Mutating a minibinder against an Aeromonas nucleoside-diphosphate sugar epimerase/dehydratase

Target sequence: MTHYNLFESAPCCIHLFSFLEFLREQKKIDFMPHSRLDTKGLGRKMLIFGAGEAGKKVHDILKNKYIIMAFVDNDATKHDDILNGLPIISPRTIANIDFDVIYIASQYRKEIYCQLIDDIGIEPKKLIF

Starting binder, 63 residues: MTQKEMLTEQLRRDGFSEEEVREIMSNLRDAMEMHMANMAANGRLSDEKARSMSAEYEEVLAQ

Predicted complex (target, then binder):
């Protein structure tokens, strides 16, 4: 048999190709300065921006590695609520919190990224997604 | 060839610098978790896919 190729031969390789695509995309992001993997030794105290279904899933994935302090959401009706045992706080309070990184858990990441930099004054190096 | 070696070589072929490759491979678990978080944030991570990805990634990480 002419060897078709190795990347179609085993289920254990399917997600590695998706992972490579993710890494290529992270390298190519021009509109999100300092967008990068949290592989550079950023601290472990995290806020998750987005108190919806996406944010809950991000919390579940990252909670064993990061100290997730709170969810942040623009929707003021959520600010009295608890999600997964954590408070949901206003973006206005972020600058007064001792956090290391904000994970933006929303499909509207560019808009939220600009809000955090332009309106709140967060350093771009503290933002990931 | 291990899957880590295949990944390393593919990153080089894709134009990642040696420094970038070293950093990714030294922090591979974190990078893989970030991939899954990115998919979740974009609504692309079903429970079934999450289990499949985790299983594959843990096999790679154990090498």
């Amino acid at each position: 048999m002419t060897h078709y190729n190795l990347f179609e031969s085993a289920p254990c390789c399917i997600h590695l190709f998706s992972f490579l695509e993710f890494l290529r995309e992270q390298k190519k992001i021009d509109f999100m300065p300092h967008s990068r993997l949290d592989t550079k030794g950023l601290g472990r105290k995290m806020l998750i921006f987005g108190a919806g279904e996406a944010g809950k899933k991000v919390h579940d994935i990252l909670k064993n590695k990061y100290i997730i302090m709170a969810f942040v959401d623009n929707d003021a009706t959520k600010h009295d609520d608890i999600l997964n045992g954590l408070p949901i706080i206003s973006p206005r309070t972020i600058a007064n919190i001792d956090f290391d990184v904000i994970y933006i858990a929303s499909q509207y990441r560019k808009e939220i990224y600009c809000q955090l930099i332009d309106d709140i004054g967060i350093e771009p190096k503290k933002l990931i997604f | 060839m291990t899957q880590k070696e295949m990944l390393t070589e593919q990153l080089r072929r894709d134009g990642f610098s040696e420094e970038e490759v070293r950093e990714i491979m030294s922090n591979l678990r974190d990078a893989m978790e970030m991939h899954m978080a990115n998919m979740a944030a974009n609504g692309r991570l079903s429970d079934e896919k999450a289990r499949s990805m985790s299983a594959e990634y843990e096999e790679v990480l154990a090498q």

The site on the enzyme included a helical stretch bearing His15, Leu16, Ser18, Phe19, Leu20, Phe22 and Leu23, followed by Arg24 and Lys27. The binder's first and third helices lay against this stretch, while its middle helix ran past it to target Leu37, Lys57, Lys65 and Tyr103. All structures and binding effects described here were computed, and none was measured in the laboratory.

Each design was made from, and compared with, the best one so far, called the parent. Mutations always refer to the binder.

1. F16W+M34K+E59K had a detrimental effect on predicted affinity. Binder Met34 had rested against target Leu37, Tyr103 and Ile128, whereas lysine only grazed target Phe22; a charge plausibly suited that nonpolar patch poorly. The tryptophan kept target Leu23 and Lys27 but traded Arg24 for Ile29, and binder position 59 made no lasting contact either way. The whole pose also shifted, making blame hard to assign.

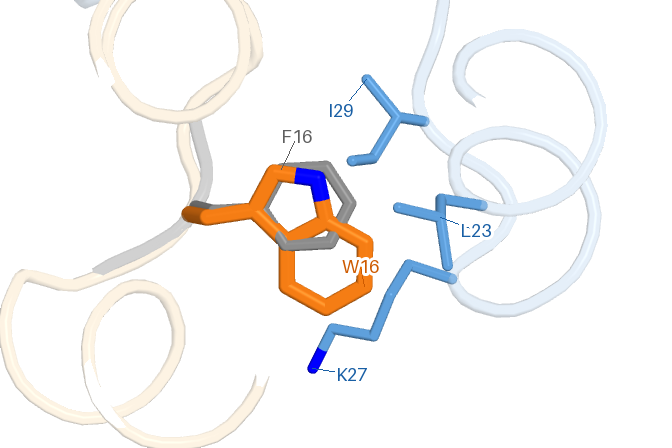
F16W near target Leu23, Lys27 and Ile29, with the old binder laid onto the new pose, the old side chain gray, the new one orange and target residues blue. Only one of the repeated predictions is pictured each time, with dashes for its possible hydrogen bonds; the text follows the consensus of the predictions, so the two can differ.

2. L7M+L11Y+M34L left the predicted hold on the target far looser than the parent's. Both original leucines had touched target Leu20, and binder Leu7 also met target Phe19. Reshaping these and binder Met34 together may have spoiled the hydrophobic fit, but the model found no reliable placement from which to read new contacts.

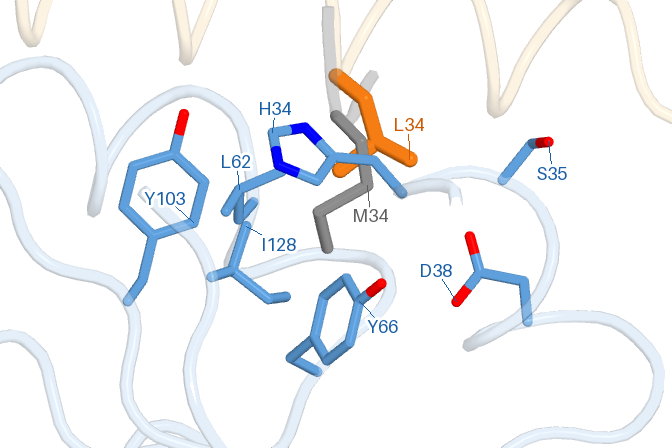
M34L with target Tyr66, Tyr103 and Ile128.

3. Bearing L7E+N27H+K49Y, the binder was predicted to bind much less strongly. Again its position was uncertain. Glutamate put a charge where leucine had covered target Phe19 and Leu20, a likely cost, though the other mutations replaced residues that had touched target Thr39 and, lightly, His15.

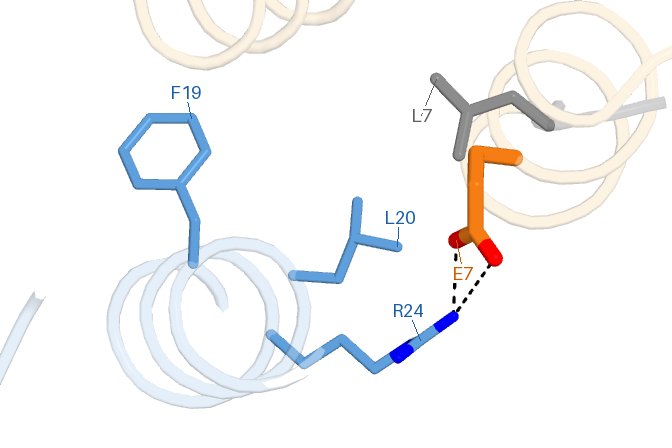
L7E with target Phe19, Leu20 and Arg24.

4. The computed effect of D30E+L45I+K49R on affinity was strongly detrimental. Yet glutamate kept the salt bridge to target Lys65, isoleucine kept the backbone hydrogen bond to target Lys57, and arginine merely brushed target His15 and Ser18. The contacts did not explain the loss.

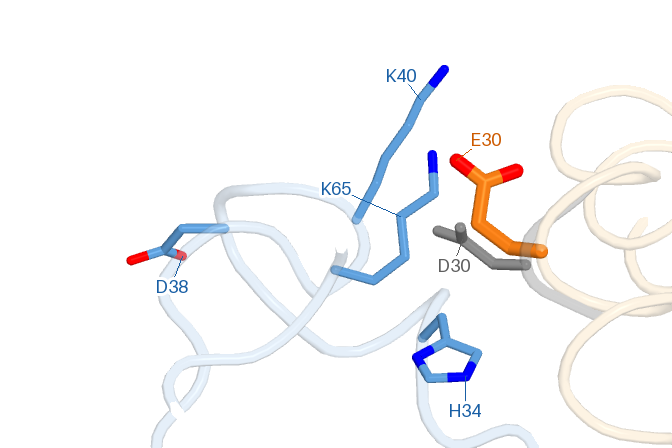
D30E with target Asp38, Lys40 and Lys65.

5. A31V+Y57F left the modelled hold about as it was, and the parent was retained. Valine added target Leu37 to its contact with Phe19. Phenylalanine, lacking the hydroxyl, gave up a hydrogen bond to the backbone of target His15, but stayed against His15 and Leu16 and reached Phe19. Extra packing may have offset the lost bond.

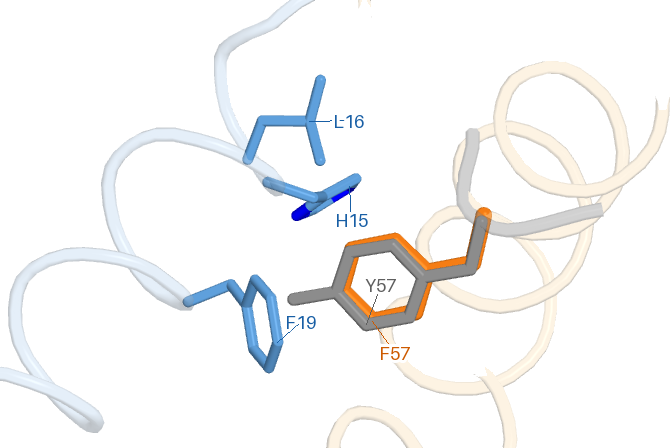
Y57F with target His15, Leu16 and Phe19.

6. With E23N+M53Q, the binder was expected to bind less strongly. The shorter, neutral asparagine lost the salt bridge to target Lys40 and only skimmed target Ser35, while glutamine still touched target His15. Binder Asn27 also left target Thr39, and binder Ser52 lost its packing against target His15. Giving up an ion pair with little in return was one plausible cause.

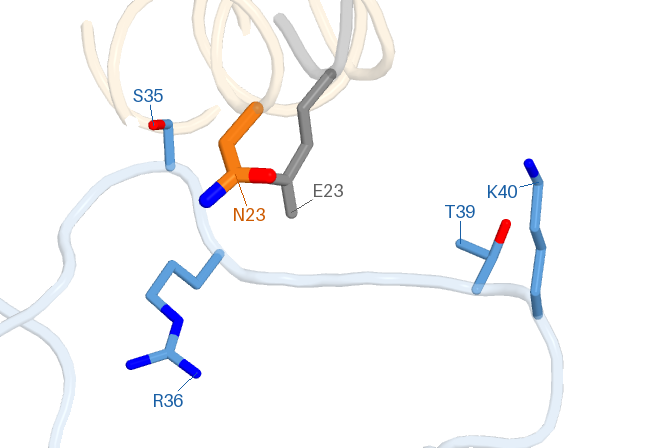
E23N with target Ser35, Thr39 and Lys40.

7. E23Y+A41V+Y57F was beneficial for predicted affinity and became the parent. Tyrosine also gave up target Lys40, but lay against target Leu37 and Thr39 and hydrogen-bonded to the Leu37 backbone. Valine reached target Tyr103, Ser106 and Arg109 as well as Ala105, alanine's only partner. Phenylalanine behaved as in design 5, and binder Asn38 exchanged a backbone bond to target Tyr103 for a hydrogen bond to Arg109. Fuller packing probably helped, though no mutation was isolated.

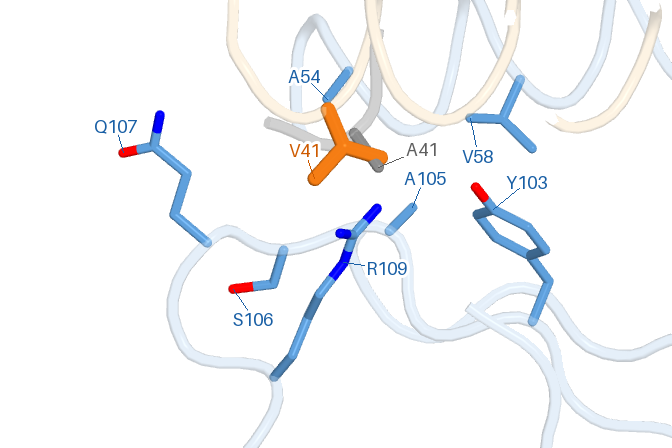
A41V with target Tyr103, Ala105, Ser106 and Arg109.

8. N38D+A40I+M53A loosened the computed hold greatly. Aspartate made a salt bridge with target Arg109, isoleucine spread from target Lys57 to Ala54, Val58 and Ile61, and alanine still touched target His15. However, binder Leu45 lost its backbone bond to target Lys57, and binder Met36 left target Ile61. The added bulk may have displaced its neighbors, or the new charge sat badly beside target Phe22.

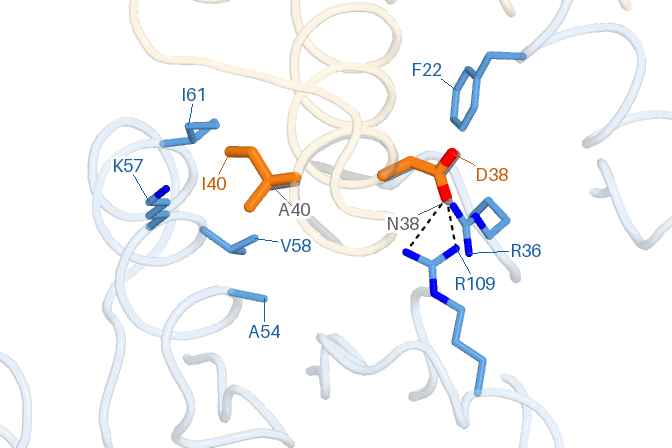
A40I and N38D with target Phe22, Lys57, Ile61 and Arg109.

9. Carrying D30M+F57Q, the binder was predicted to bind far more weakly. Methionine touched target Leu37, Lys65 and Tyr66 but could not form the Lys65 salt bridge. Glutamine made no persistent contact where the ring had covered target His15, Leu16 and Phe19. Either loss could have mattered.

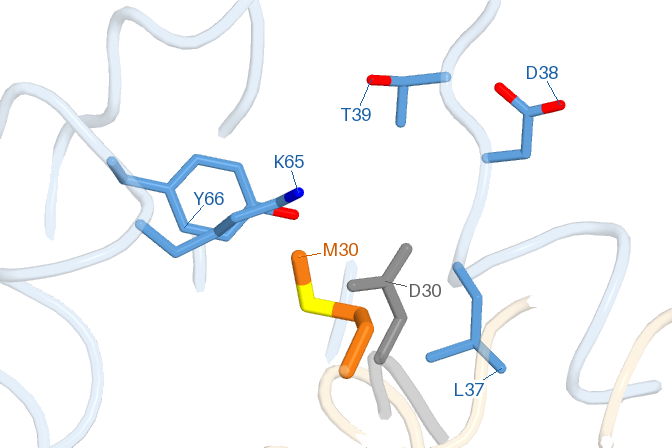
D30M with target Leu37, Lys65 and Tyr66.

10. The expected effect of A40M+L45M+E56D on affinity was severely detrimental, and no dependable complex emerged. Binder Glu56 had hydrogen-bonded to the backbone of target His15 and Leu16, which aspartate, one carbon shorter, might not reach. Both methionines also replaced residues that had contacted target Lys57, so the cause remained open.

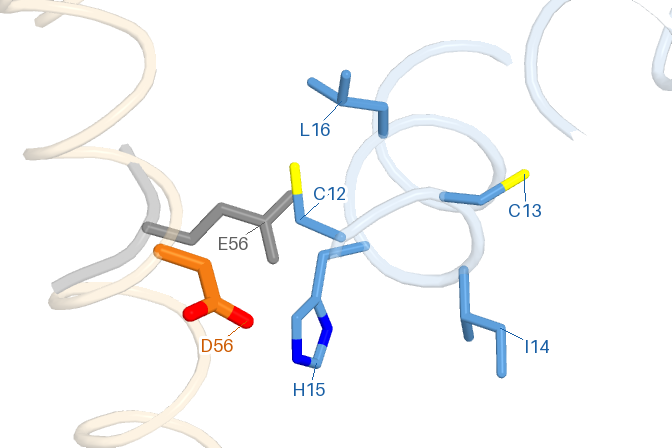
E56D with target Cys13, His15 and Leu16.

11. F16M+A37G+D47N left the predicted grip much looser. Methionine preserved contact with target Leu23 and Lys27, and asparagine, like aspartate, hardly reached target Lys57. Glycine lost alanine's close fit against target Tyr103 and, being flexible, may have weakened the middle helix. Further away, binder Leu7 and Leu11 both came off target Leu20.

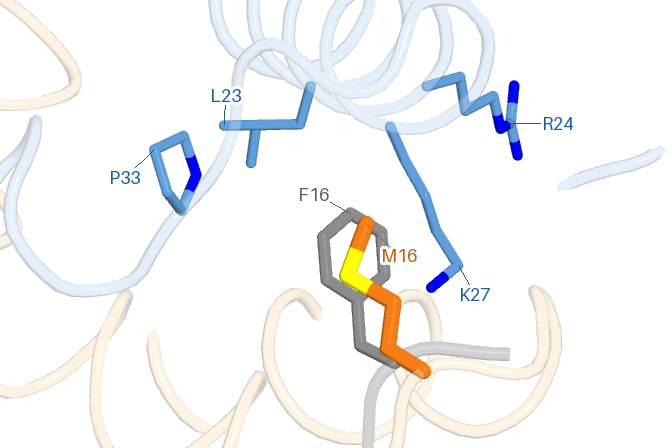
F16M with target Leu23, Arg24 and Lys27.

12. Bearing E20Y+H35Y+D47Y, the binder bound much less strongly in the prediction. Binder Tyr20 forfeited the salt bridge to target Lys27. Binder Tyr35 still lay against target Ser18, Phe19 and Phe22, but lacked histidine's hydrogen bonds to Ser18 and the Phe19 backbone. A new bond from binder Tyr47 to target Asp60 apparently did not compensate.

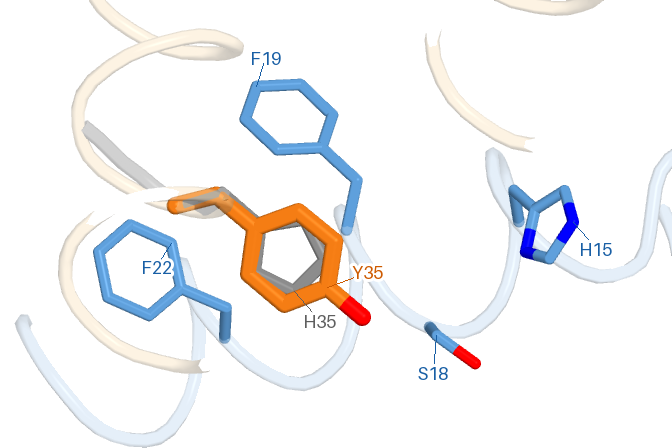
H35Y with target Ser18, Phe19 and Phe22.

13. K49I+V60A benefited computed affinity and was carried forward. Isoleucine was as marginal against target His15 as lysine had been, and alanine still touched target Leu16. Binder Leu7 moved from target Phe19 to Leu16, which binder Glu56 now also leaned on, and binder Phe16 regained target Arg24. These small rearrangements did not clearly account for the gain.

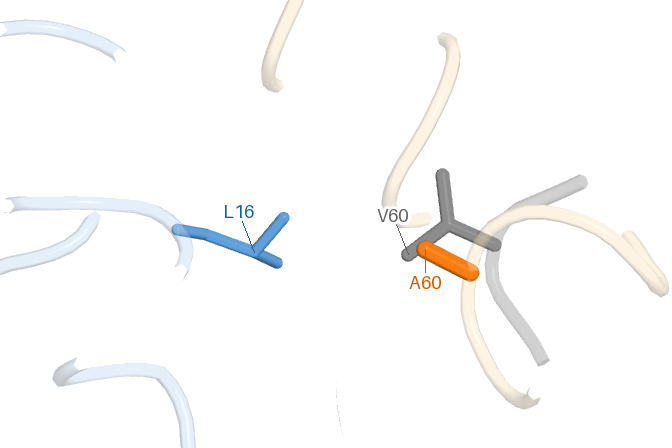
V60A with target Leu16.

14. F16H+A31V+A60V tightened the predicted hold and gave the next parent, with position 60 restored to valine. Histidine kept target Leu23 and Lys27 but not Arg24, and the valines kept their predecessors' partners, target Phe19 and Leu16. Binder Leu7 returned to target Phe19, binder Ile24 met target Leu23, and binder Asn38 gained a hydrogen bond to target Arg36. The benefit may have come from this overall settling, and could not be credited to one mutation.

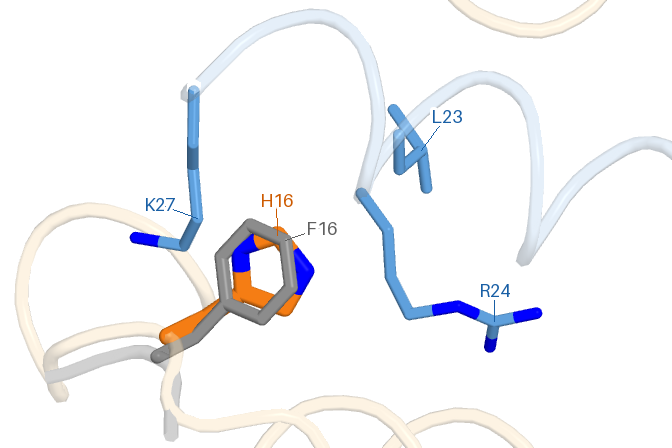
F16H with target Leu23, Arg24 and Lys27.

15. With H16M+E33Y+N38I, the binder was expected to bind far less strongly. Methionine and tyrosine kept the existing contacts, with target Leu23 and Lys27 and with target Ile61 respectively. Isoleucine touched target Phe22 and Phe129 but could not replace asparagine's hydrogen bonds to Arg36 and Arg109, a likely penalty. Binder Val41 also slipped off target Gln107 and Arg109.

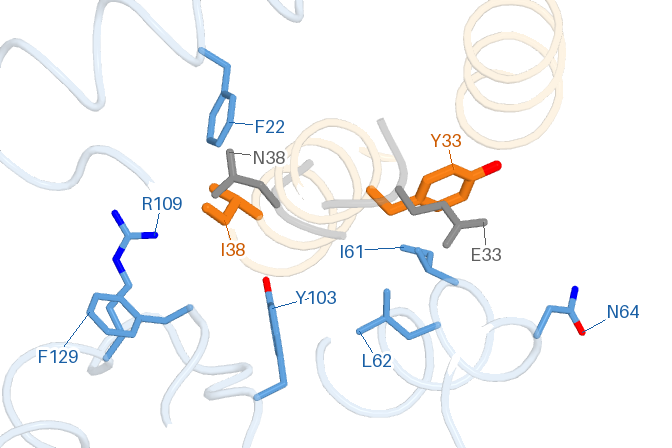
N38I and E33Y with target Phe22, Ile61, Arg109 and Phe129.

16. Q10A+D14N+F57M was highly detrimental to modelled affinity. Alanine lost glutamine's bond to the backbone of target Leu6, touching Tyr4 and Leu16 instead. Asparagine made several hydrogen bonds but surrendered the salt bridge to target Arg24, and binder Leu7 and Leu11 left target Leu20. Methionine, like glutamine in design 9, found no stable partner, suggesting that binder position 57 needed a ring.

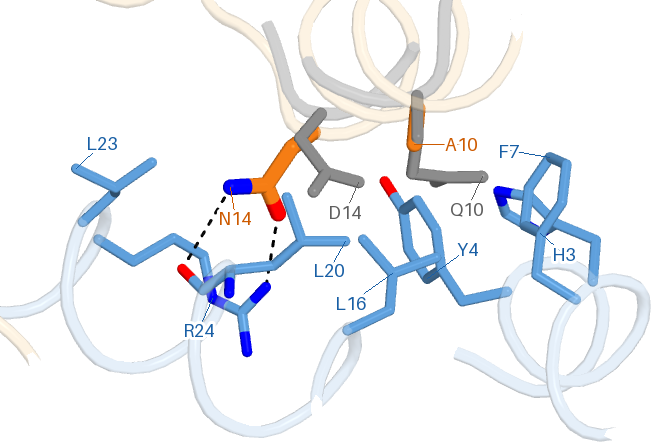
Q10A and D14N with target Tyr4, Leu16, Leu20 and Arg24.

17. Y23D+V41A left the computed hold far looser than the parent's. Aspartate scarcely reached target Thr39, where tyrosine had bonded to the backbone of Leu37 and Thr39. Alanine kept only target Ala105, losing Ser106, Gln107 and Arg109, and binder Met34 left target Tyr103 and Ile128. This mirrored design 7 and supported the value of the larger pair, without separating them.

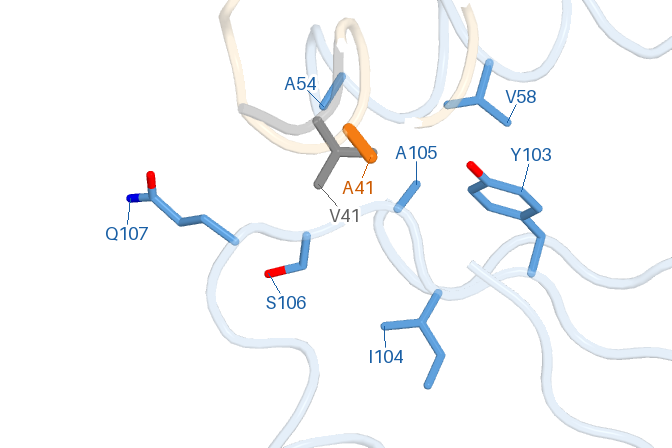
V41A with target Ala105, Ser106 and Gln107.

18. Bearing I24V+H35F+L45V, the binder was predicted to bind much more weakly. Binder Val24 still met target Leu23, but Val45 lost the backbone bond to target Lys57. Phenylalanine, like tyrosine in design 12, kept histidine's packing and lost its hydrogen bonds to target Ser18 and Phe19, implying that a ring alone was not enough there.

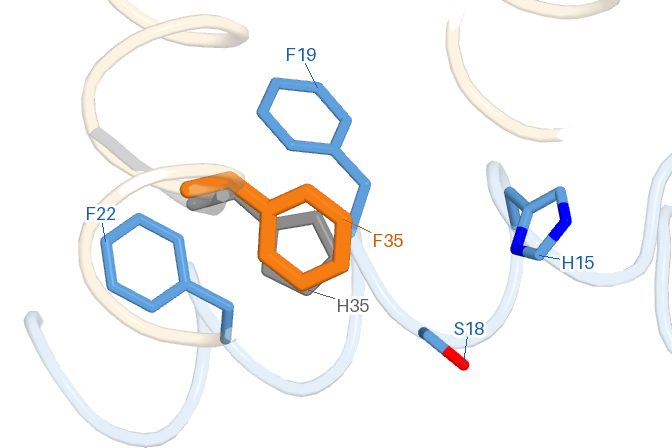
H35F with target Ser18, Phe19 and Phe22.

19. The predicted effect of Q10H+D30Y+A37R on affinity was sharply detrimental, and the binder could not be placed with confidence. The mutations removed the glutamine bonded to target Leu6 and the aspartate paired with target Lys65. They also put a long, charged arginine where alanine had fitted against target Val58 and Tyr103, possibly crowding the interface.

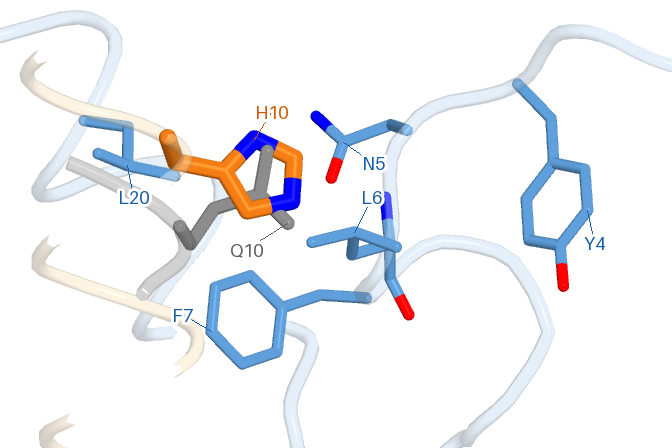
Q10H with target Asn5, Leu6, Phe7 and Leu20.

The best binder overall was design 14, which differed from the start by F16H+E23Y+A31V+A41V+K49I+Y57F. It had a confidently modelled interface and was predicted to bind far more strongly than the starting binder.

Final sequence: MTQKEMLTEQLRRDGHSEEEVRYIMSNLRDVMEMHMANMAVNGRLSDEIARSMSAEFEEVLAQ

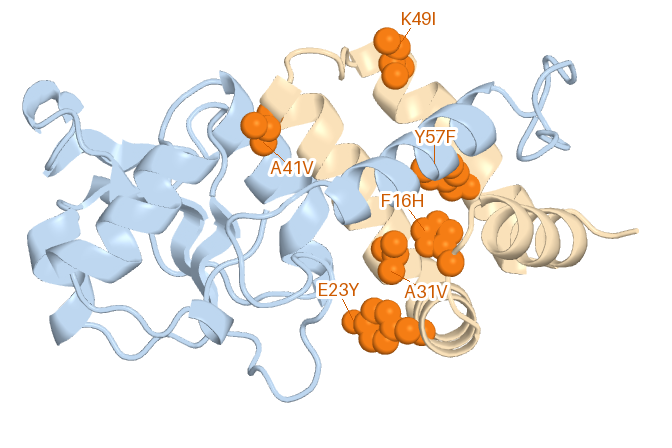
The final complex, with the target pale blue, the binder pale orange and side chains that differ from the start as orange spheres.

Since mutations always came in groups, the preferences at single positions remain inferences. The predictions favored nonpolar cover for target Leu16, Phe19, Leu20 and Leu23, supplied by binder Leu7, Leu11, Ile24, Leu28, Val31, Met32 and an aromatic ring at 57. Along the middle helix they favored methionine at binder position 34, a small alanine at 37 against target Tyr103, and valine at 41 against target Ala105 and its neighbors.

The favored polar residues had specific partners. Binder His35 bonded to target Ser18 and Phe19, and binder Asn38 to target Arg36 and Arg109. Binder Gln10, Tyr23 and Glu56 reached the target's backbone, while binder Asp14, Glu20 and Asp30 paired with target Arg24, Lys27 and Lys65.

The predictions argued against charge at binder positions 7 and 34, flexible chains at 57, short polar residues at 23, and larger rings in place of His35. They also discouraged enlarging Ala40 or disturbing Leu45 beside target Lys57. Neither a conservative substitution nor a longer set of contacts was enough to ensure better predicted binding.